# Fitting a nanobody to a bacterial acetyltransferase

The surface this nanobody covers runs from a helix and its neighboring loops across several strands, mixing hydrophobic side chains with polar and charged ones. It belongs to [ribosomal protein bS18]-alanine N-acetyltransferase from Propionibacteriales.

Target sequence, possibly one domain of the protein: MSVRPATEADLAAVVASEAAGFGVDAWSEGLVAEGIAGRLPTVRYLVAEVDGRVVGHAVASLVDDVAELQRIAVDPEQRRQGLATRLLADVLETAGREGAARLLLEVREDNVEALAFYAAHGFVEVGRRPRYYRSGATAVVLERPVRMEP

Starting nanobody: QVQLVESGGGSVQAGGSLRLSCAASGQTNALRNYGWFRQAPGKEREGVAALRTLFGSTYYADSVKGRFTVSLDNAKNTVYLQMNSLKPEDTALYYCAAGIGFSNALLNTDAVDYWGQGTQVTVSA

In silico complex, binder last:
Amino acid sequence: MSVRPATEADLAAVVASEAAGFGVDAWSEGLVAEGIAGRLPTVRYLVAEVDGRVVGHAVASLVDDVAELQRIAVDPEQRRQGLATRLLADVLETAGREGAARLLLEVREDNVEALAFYAAHGFVEVGRRPRYYRSGATAVVLERPVRMEP
Amino acid sequence: QVQLVESGGGSVQAGGSLRLSCAASGQTNALRNYGWFRQAPGKEREGVAALRTLFGSTYYADSVKGRFTVSLDNAKNTVYLQMNSLKPEDTALYYCAAGIGFSNALLNTDAVDYWGQGTQVTVSA
């Protein structure tokens, strides 16, 4: 398994993953294409690949000393193999190389599994955004340092 | 896939007011922030005012605090810059800006993913 920057060849796989995982909240093909092509200066797309097949992706933004994990998605069959942890680690490594001190993210308040995952990885709640998603769900804002003190 | 279109620029005498508008279209639900930047001839583009799309937090350059107000009409996806007590030093091309990323430094061009084409503001003495 490897994690690498997305290329134009990955567009169809990432778009399909967005539709399957996020439904009405899925990002459009046009927005995904802009990000993968490097036309959005703040945005980085990463893919996880196993045997030539994209099995997960992550999207991060970086502005000044703050990175934001915009997306993390994993094929259901790969979730018990620590793929989300590996994607997060690579996002943190990328953010650190690019000068970020903190990583933020937003997650649906009813996504108990994701909340537990992020709490286990050192994230703490710093705010909420009511009715942020098209569905009307509240976003919980979480934050951690890019580098954790031993 | 976001487009930003500014309007409302023009000429005004010092002490006057103008209101700039920026209509956003496309995938606007991805945007975390809007901003107004300006560029005078021979100078670098500088941040003027910004807001977050949720909770309405606003940020201003020191040179415009108390004179300029940024606001957002979510229903119309339109950002406004109300400019009062205008000075000749405010003469510039004003750009609407929007970003996907979260930042505490919203007046930095590094926070911008989408730019408008700009609208000219000219303030005569």

Nothing here is measured: the structures are modelled, and each effect reflects a computed rating of the interface. Numbering is sequential along each chain, with no antibody scheme. Every swap is in the binder, and each variant is built from and compared with the running best, initially the starting nanobody.

## 1. What does asparagine in place of Tyr114 do?

Tyr114, in the binding loop CDR3, hydrogen-bonds to target Glu34 and rests against target Leu40.

Prediction: The swap is expected to reduce affinity. The binder can no longer be placed reliably, perhaps because asparagine is too small to cover Leu40 as the ring does. Tyrosine stays.

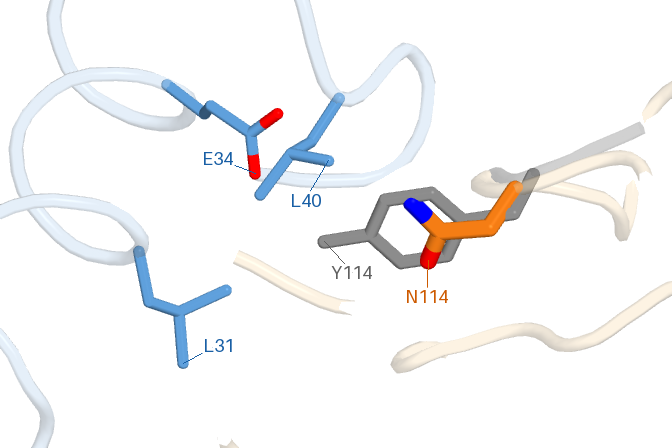
Asparagine (orange) in place of Tyr114 (gray), with target Leu31, Glu34 and Leu40 (blue). Dashes in these pictures mark polar contacts in a single prediction; only those that persist from model to model count as bonds in the text.

## 2. What about alanine in place of Gly101 and serine in place of Asp110?

Both CDR3 residues sit at the edge of contact with target Thr42 and Val63.

Prediction: The pair is computed to be neutral and is not kept. Ala101 settles against target Thr42 and Ser110 stays peripheral, while binder Arg32 loses its hydrogen bond to target Gln70. Small gains and losses may cancel.

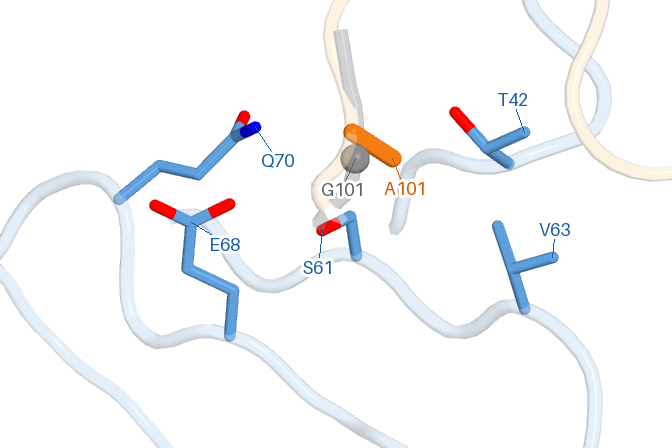
Alanine in place of Gly101, with target Thr42, Ser61, Val63, Glu68 and Gln70.

## 3. How does valine in place of Ala30 fare?

Ala30, in CDR1, only grazes target Leu31.

Prediction: Valine is expected to enhance affinity greatly. It packs against target Trp27 and Leu31, so its branched side chain probably buries hydrophobic surface that alanine leaves exposed. This variant becomes the running best.

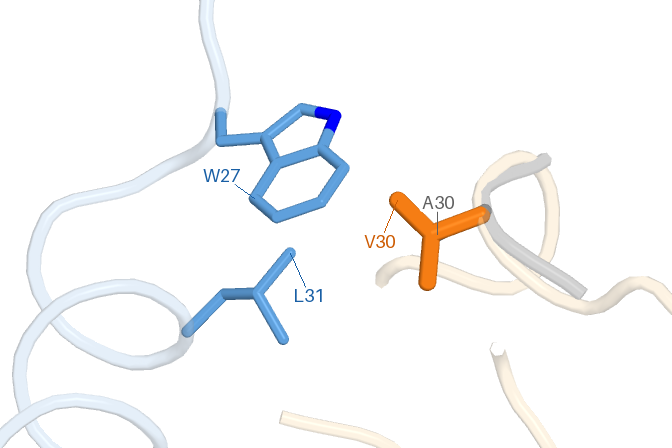
Valine in place of Ala30, with target Trp27 and Leu31.

## 4. What follows from arginine in place of Phe102 and leucine in place of Ala111?

In CDR3, Phe102 lies against target Glu68, and Ala111 skims target Thr42 and Val63.

Prediction: Together they are computed to be strongly unfavorable, and both are dropped. Arg102 forms salt bridges with target Glu68 and Glu106, and Leu111 meets target Val63, but binder Val30 leaves target Leu31. The added contacts do not explain the result, though partly burying a charge may cost more than salt bridges repay.

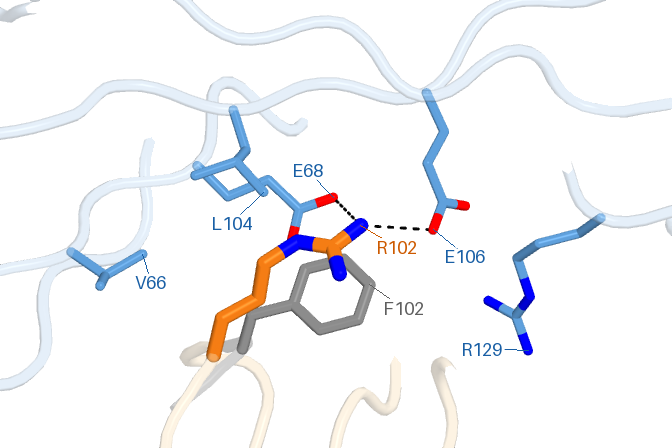
Arginine in place of Phe102, with target Val66, Glu68, Leu104, Glu106 and Arg129.

## 5. What about alanine in place of Val30, glycine in place of Ala105, arginine in place of Asn108 and glutamate in place of Asp110?

Val30 covers target Trp27 and Leu31. The others, in CDR3, lie near target Asp64, whose negative charge Asp110 shares.

Prediction: This set is predicted to be very harmful and is discarded. Arg108 gains a salt bridge to target Asp64, but Ala30 misses target Leu31. Undoing the valine is a likely cause, though the other swaps may contribute.

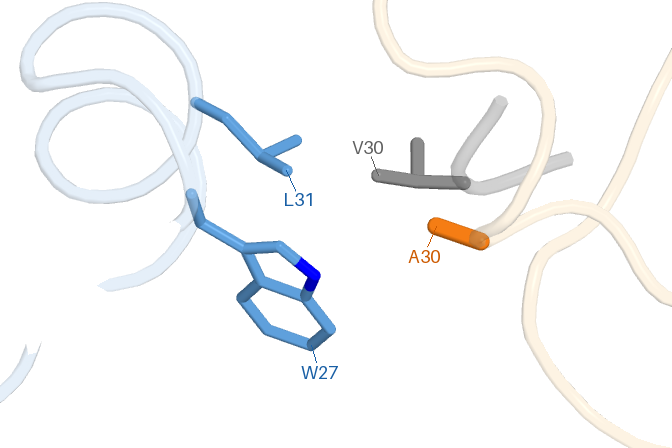
Alanine in place of Val30, with target Trp27 and Leu31.

## 6. What does isoleucine in place of Val112 do?

Val112, in CDR3, just brushes target Pro41.

Prediction: Affinity is expected to stay about the same. Isoleucine makes the same glancing contact, so its extra carbon apparently finds nothing to fill. Valine remains.

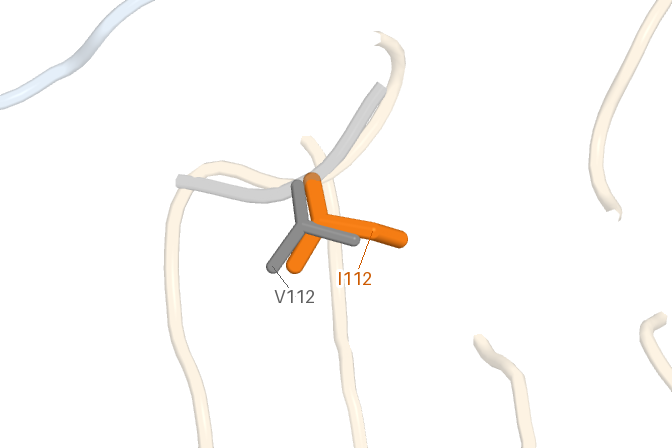
Isoleucine in place of Val112, with no target residue close enough to draw.

## 7. How does leucine in place of Asp113 fare?

Asp113, in CDR3, sits against target Leu40 and Thr42, hydrogen-bonding to the threonine's backbone and side chain.

Prediction: Leucine is expected to reduce affinity sharply, so aspartate stays. No dependable binding arrangement emerges. Leucine has a similar shape but its side chain cannot accept hydrogen bonds, which suggests that those bonds anchor the loop.

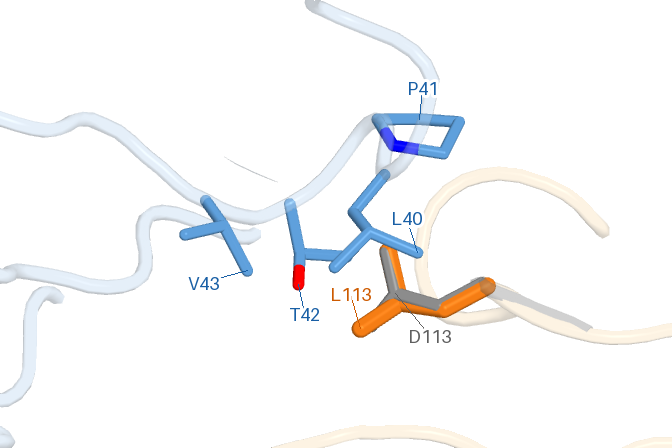
Leucine in place of Asp113, laid onto the earlier pose, with target Leu40, Pro41, Thr42 and Val43.

## 8. What follows from isoleucine in place of Asp113 and alanine in place of Tyr114?

Both residues touch target Leu40, with Asp113 hydrogen-bonded to target Thr42 and Tyr114 to target Glu34.

Prediction: The pair is computed to be highly unfavorable and is set aside. The binder's position becomes uncertain, plausibly because it loses side chains that each seem important when changed alone.

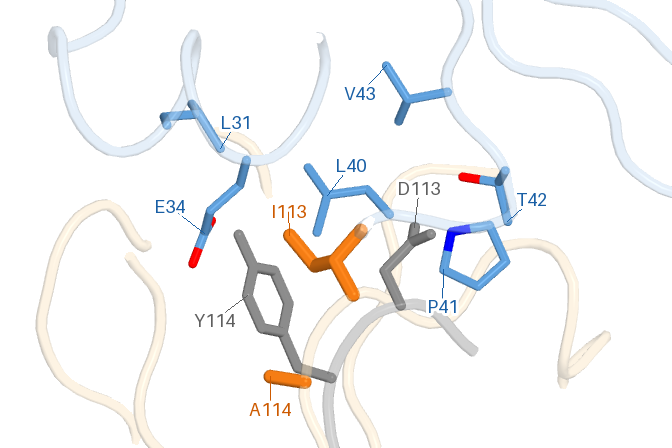
Isoleucine and alanine in place of Asp113 and Tyr114, laid onto the earlier pose, with target Glu34, Leu40 and Thr42.

## 9. What about glutamate in place of Phe102 and histidine in place of Tyr114?

Phe102 leans on target Glu68, while Tyr114 engages target Glu34 and Leu40.

Prediction: These swaps are predicted to be very harmful, and neither is kept. The modelled complex is too uncertain to read. Glutamate may be repelled by target Glu68, and histidine may replace tyrosine poorly, but the effects cannot be separated.

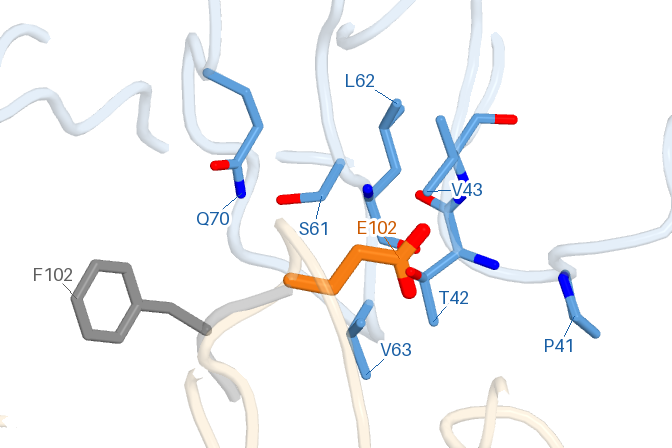
Glutamate in place of Phe102, laid onto the earlier pose, with target Thr42, Ser61, Val63 and Gln70.

## 10. How do tyrosine in place of Phe102, leucine in place of Ala105, asparagine in place of Asp113 and phenylalanine in place of Tyr114 fare?

Phe102 contacts target Glu68, and Ala105 grazes target Asp64. Asp113 and Tyr114 hydrogen-bond to target Thr42 and Glu34, respectively.

Prediction: The combination is expected to reduce affinity greatly and is rejected. Most of these swaps look conservative, yet no reliable complex results. One possibility is that neutral asparagine holds Thr42 less well than aspartate.

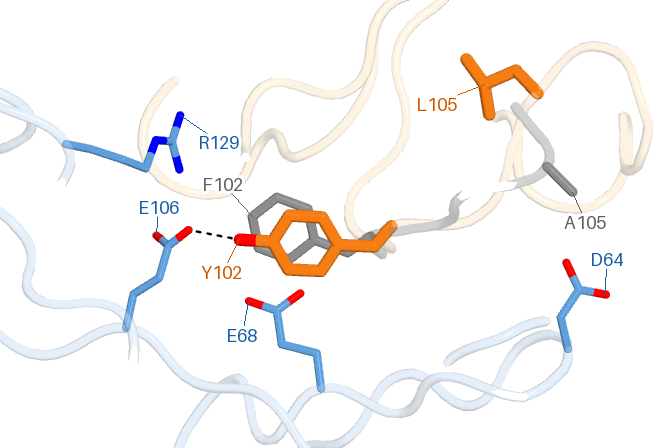
Tyrosine and leucine in place of Phe102 and Ala105, with target Asp64, Glu68, Glu106 and Arg129.

## 11. What does methionine in place of Arg32 do?

Arg32, in CDR1, forms salt bridges with target Glu68 and Glu106 and hydrogen bonds with target Gln70 and Tyr132.

Prediction: Methionine is computed to be strongly unfavorable, and the binder finds no convincing placement. This acidic patch probably needs a positive partner, which a long but neutral side chain cannot supply. Arginine stays.

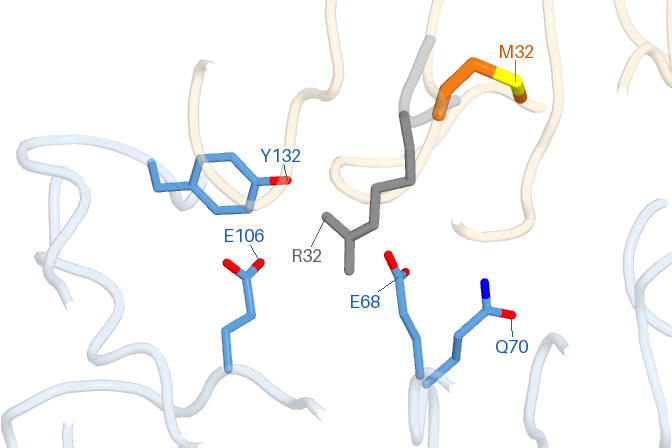
Methionine in place of Arg32, with target Glu68, Gln70, Glu106 and Tyr132.

## 12. What about glutamine in place of Ile100 and alanine in place of Gly101?

In CDR3, Ile100 touches target Val43 and Gln70, with a backbone hydrogen bond to the latter. Gly101 hardly reaches the target.

Prediction: The pair is predicted to be helpful and joins the running best. Gln100 adds a backbone hydrogen bond to target Ser61 and a side-chain one to Gln70. Ala101 nestles among target Thr42, Ser61, Leu62 and Val63, and binder Ser103 and Ala105 now hydrogen-bond to target Asp64, although binder Arg32 loses its bonds to target Gln70 and Tyr132. Ala101 brings no gain alongside Ser110 in variant 2, so glutamine, or the pairing, may be what seats the loop.

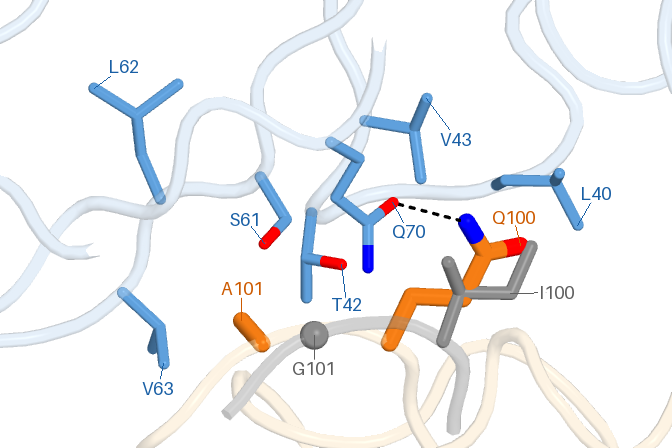
Glutamine and alanine in place of Ile100 and Gly101, with target Thr42, Val43, Ser61, Val63 and Gln70.

## 13. How does proline in place of Leu107 fare?

Leu107, in CDR3, has no lasting contact with the target.

Prediction: Proline is predicted to be harmless but is not adopted. It also stays clear of the target. Binder Ser103 and Ala105 lose their hydrogen bonds to target Asp64, suggesting that these contribute little.

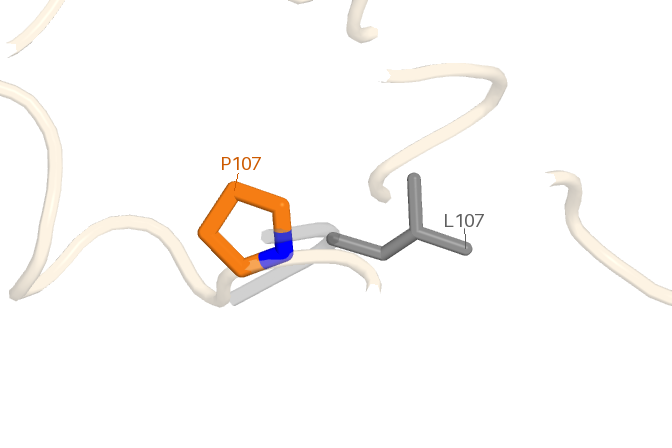
Proline in place of Leu107, with no target residue close enough to draw.

## 14. What follows from phenylalanine in place of Leu54, leucine in place of Ala101, methionine in place of Phe102 and glutamine in place of Tyr114?

Leu54, in CDR2, touches target Arg129 and Val141. Ala101 fills its niche by target Thr42, Phe102 now covers target Val66, Glu68 and Leu104, and Tyr114 rests on target Leu40.

Prediction: The variant is computed to be highly unfavorable and is dropped. The binder shifts: Phe54 keeps leucine's partners, but the swapped CDR3 positions lose theirs. Leu101 may overfill the niche, though losing the tyrosine could also matter.

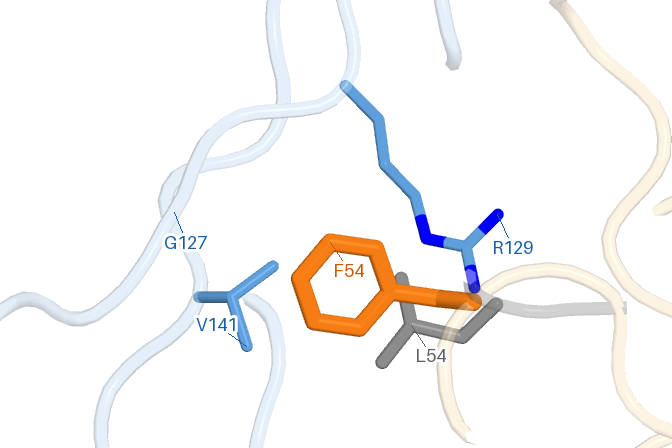
Phenylalanine in place of Leu54, with target Gly127, Arg129 and Val141.

## 15. What about histidine in place of Arg32, aspartate in place of Ala101, tyrosine in place of Phe102 and glutamate in place of Asp113?

Arg32 pairs with target Glu68 and Glu106, Ala101 and Asp113 both meet target Thr42, and Phe102 lies across target Val66, Glu68 and Leu104.

Prediction: A large reduction in affinity is expected, so none carries forward. With no trustworthy structure, the cause is open. Lost salt bridges, a charge in a tight niche and an overlong acid at position 113 are all candidates.

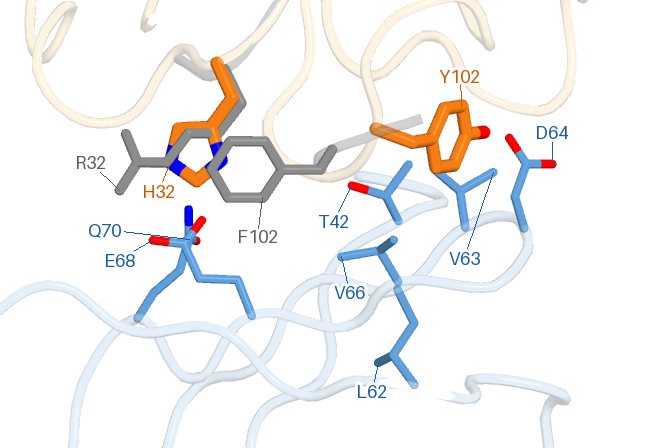
Tyrosine and histidine in place of Phe102 and Arg32, laid onto the earlier pose, with target Val63, Val66, Glu68 and Gln70.

## 16. What does serine in place of Gly99 do?

Gly99, in CDR3, makes no consistent contact with the target.

Prediction: Serine is predicted to be harmful, so glycine stays. Ser99 skims target Thr42 and binder Tyr114 regains its hydrogen bond to target Glu34, but binder Val30 loses a backbone bond to target Gln70 and binder Ala101 leaves target Ser61. Glycine may permit a loop shape that serine disturbs.

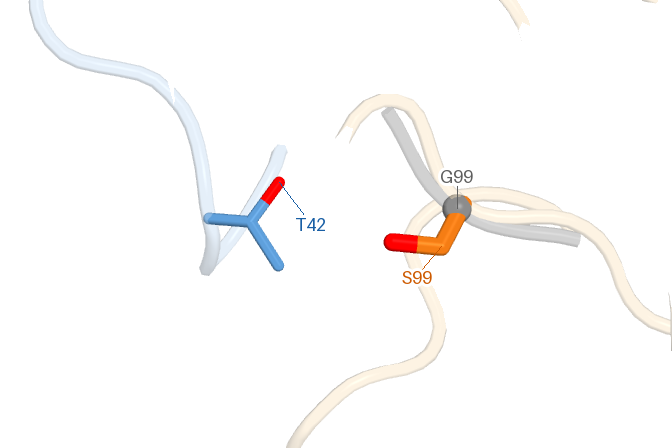
Serine in place of Gly99, with target Thr42.

## 17. How do valine in place of Ser57, isoleucine in place of Gln100, glycine in place of Ala101 and glutamate in place of Asp110 fare?

Ser57, in CDR2, is off the interface, and Asp110 is at its rim. Gln100 hydrogen-bonds to target Ser61 and Gln70, and Ala101 occupies its niche.

Prediction: These swaps are expected to reduce affinity and are not kept. Ile100 retains only the backbone bond to Gln70 among its hydrogen bonds, and Gly101 trades packing for a backbone bond to target Thr42. Reversing variant 12 is the likeliest cause.

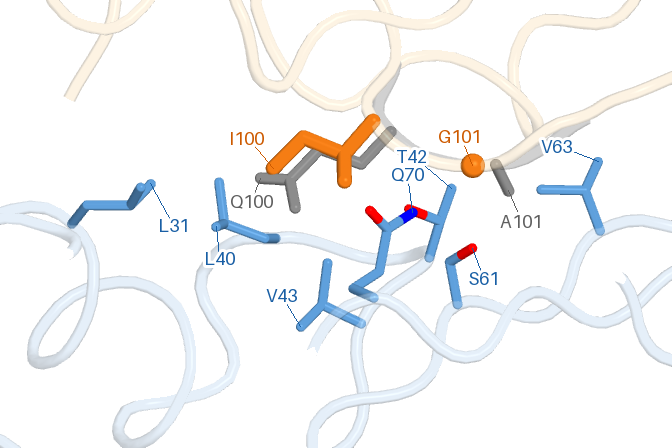
Isoleucine and glycine in place of Gln100 and Ala101, with target Thr42, Val43, Ser61 and Gln70.

## 18. What follows from serine in place of Asn29, valine in place of Thr53, isoleucine in place of Phe102 and arginine in place of Ala105?

Asn29 (CDR1) and Ala105 make backbone hydrogen bonds to target Tyr132 and Asp64, respectively. Thr53 (CDR2) brushes target Arg129, and Phe102 covers target Val66, Glu68 and Leu104.

Prediction: The set is computed to be favorable and becomes the running best. Ile102 keeps the hydrophobic partners while leaving Glu68, Arg105 only grazes Asp64, and Ser29 and Val53 sit clear of the target. Binder Arg32 loses its salt bridge to target Glu106. A better hydrophobic fit or a positive charge near Asp64 might help, but the contacts offer no clear explanation, and no single swap can be credited.

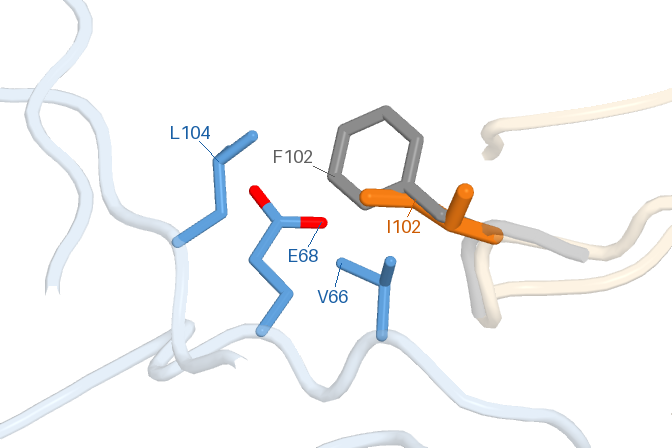
Isoleucine in place of Phe102, with target Val66, Glu68 and Leu104.

## What this target wants from a binder

Variant 18 is the overall best, with predicted affinity far above that of the start. It combines the swaps of variants 3, 12 and 18.

Final nanobody: QVQLVESGGGSVQAGGSLRLSCAASGQTSVLRNYGWFRQAPGKEREGVAALRVLFGSTYYADSVKGRFTVSLDNAKNTVYLQMNSLKPEDTALYYCAAGQAISNRLLNTDAVDYWGQGTQVTVSA

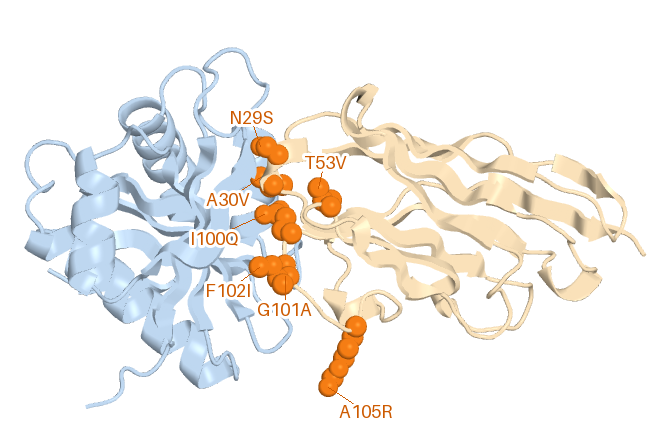
The final complex, with the target pale blue, the binder pale orange and side chains that differ from the start as orange spheres.

In CDR1, the predictions favor a branched hydrophobic residue at position 30, against target Trp27, and a positive arginine at 32, facing target Glu68. In CDR3, they favor aspartate at 113 to hydrogen-bond with target Thr42, and tyrosine at 114 to cover target Leu40. Single swaps support each of these choices.

Combined swaps point, less firmly, to glutamine at 100 for target Ser61 and Gln70, a small alanine at 101, and a hydrophobic side chain such as isoleucine at 102 for target Val66 and Leu104. Binder positions 107 and 112 appear tolerant of the swaps tried.

The predictions argue against replacing binder Arg32, Asp113 or Tyr114, and against enlarging Gly99, even though it makes no lasting contact. Variants with bulk or charge at 101, or charge at 102, are also computed to fare poorly, though always alongside other swaps.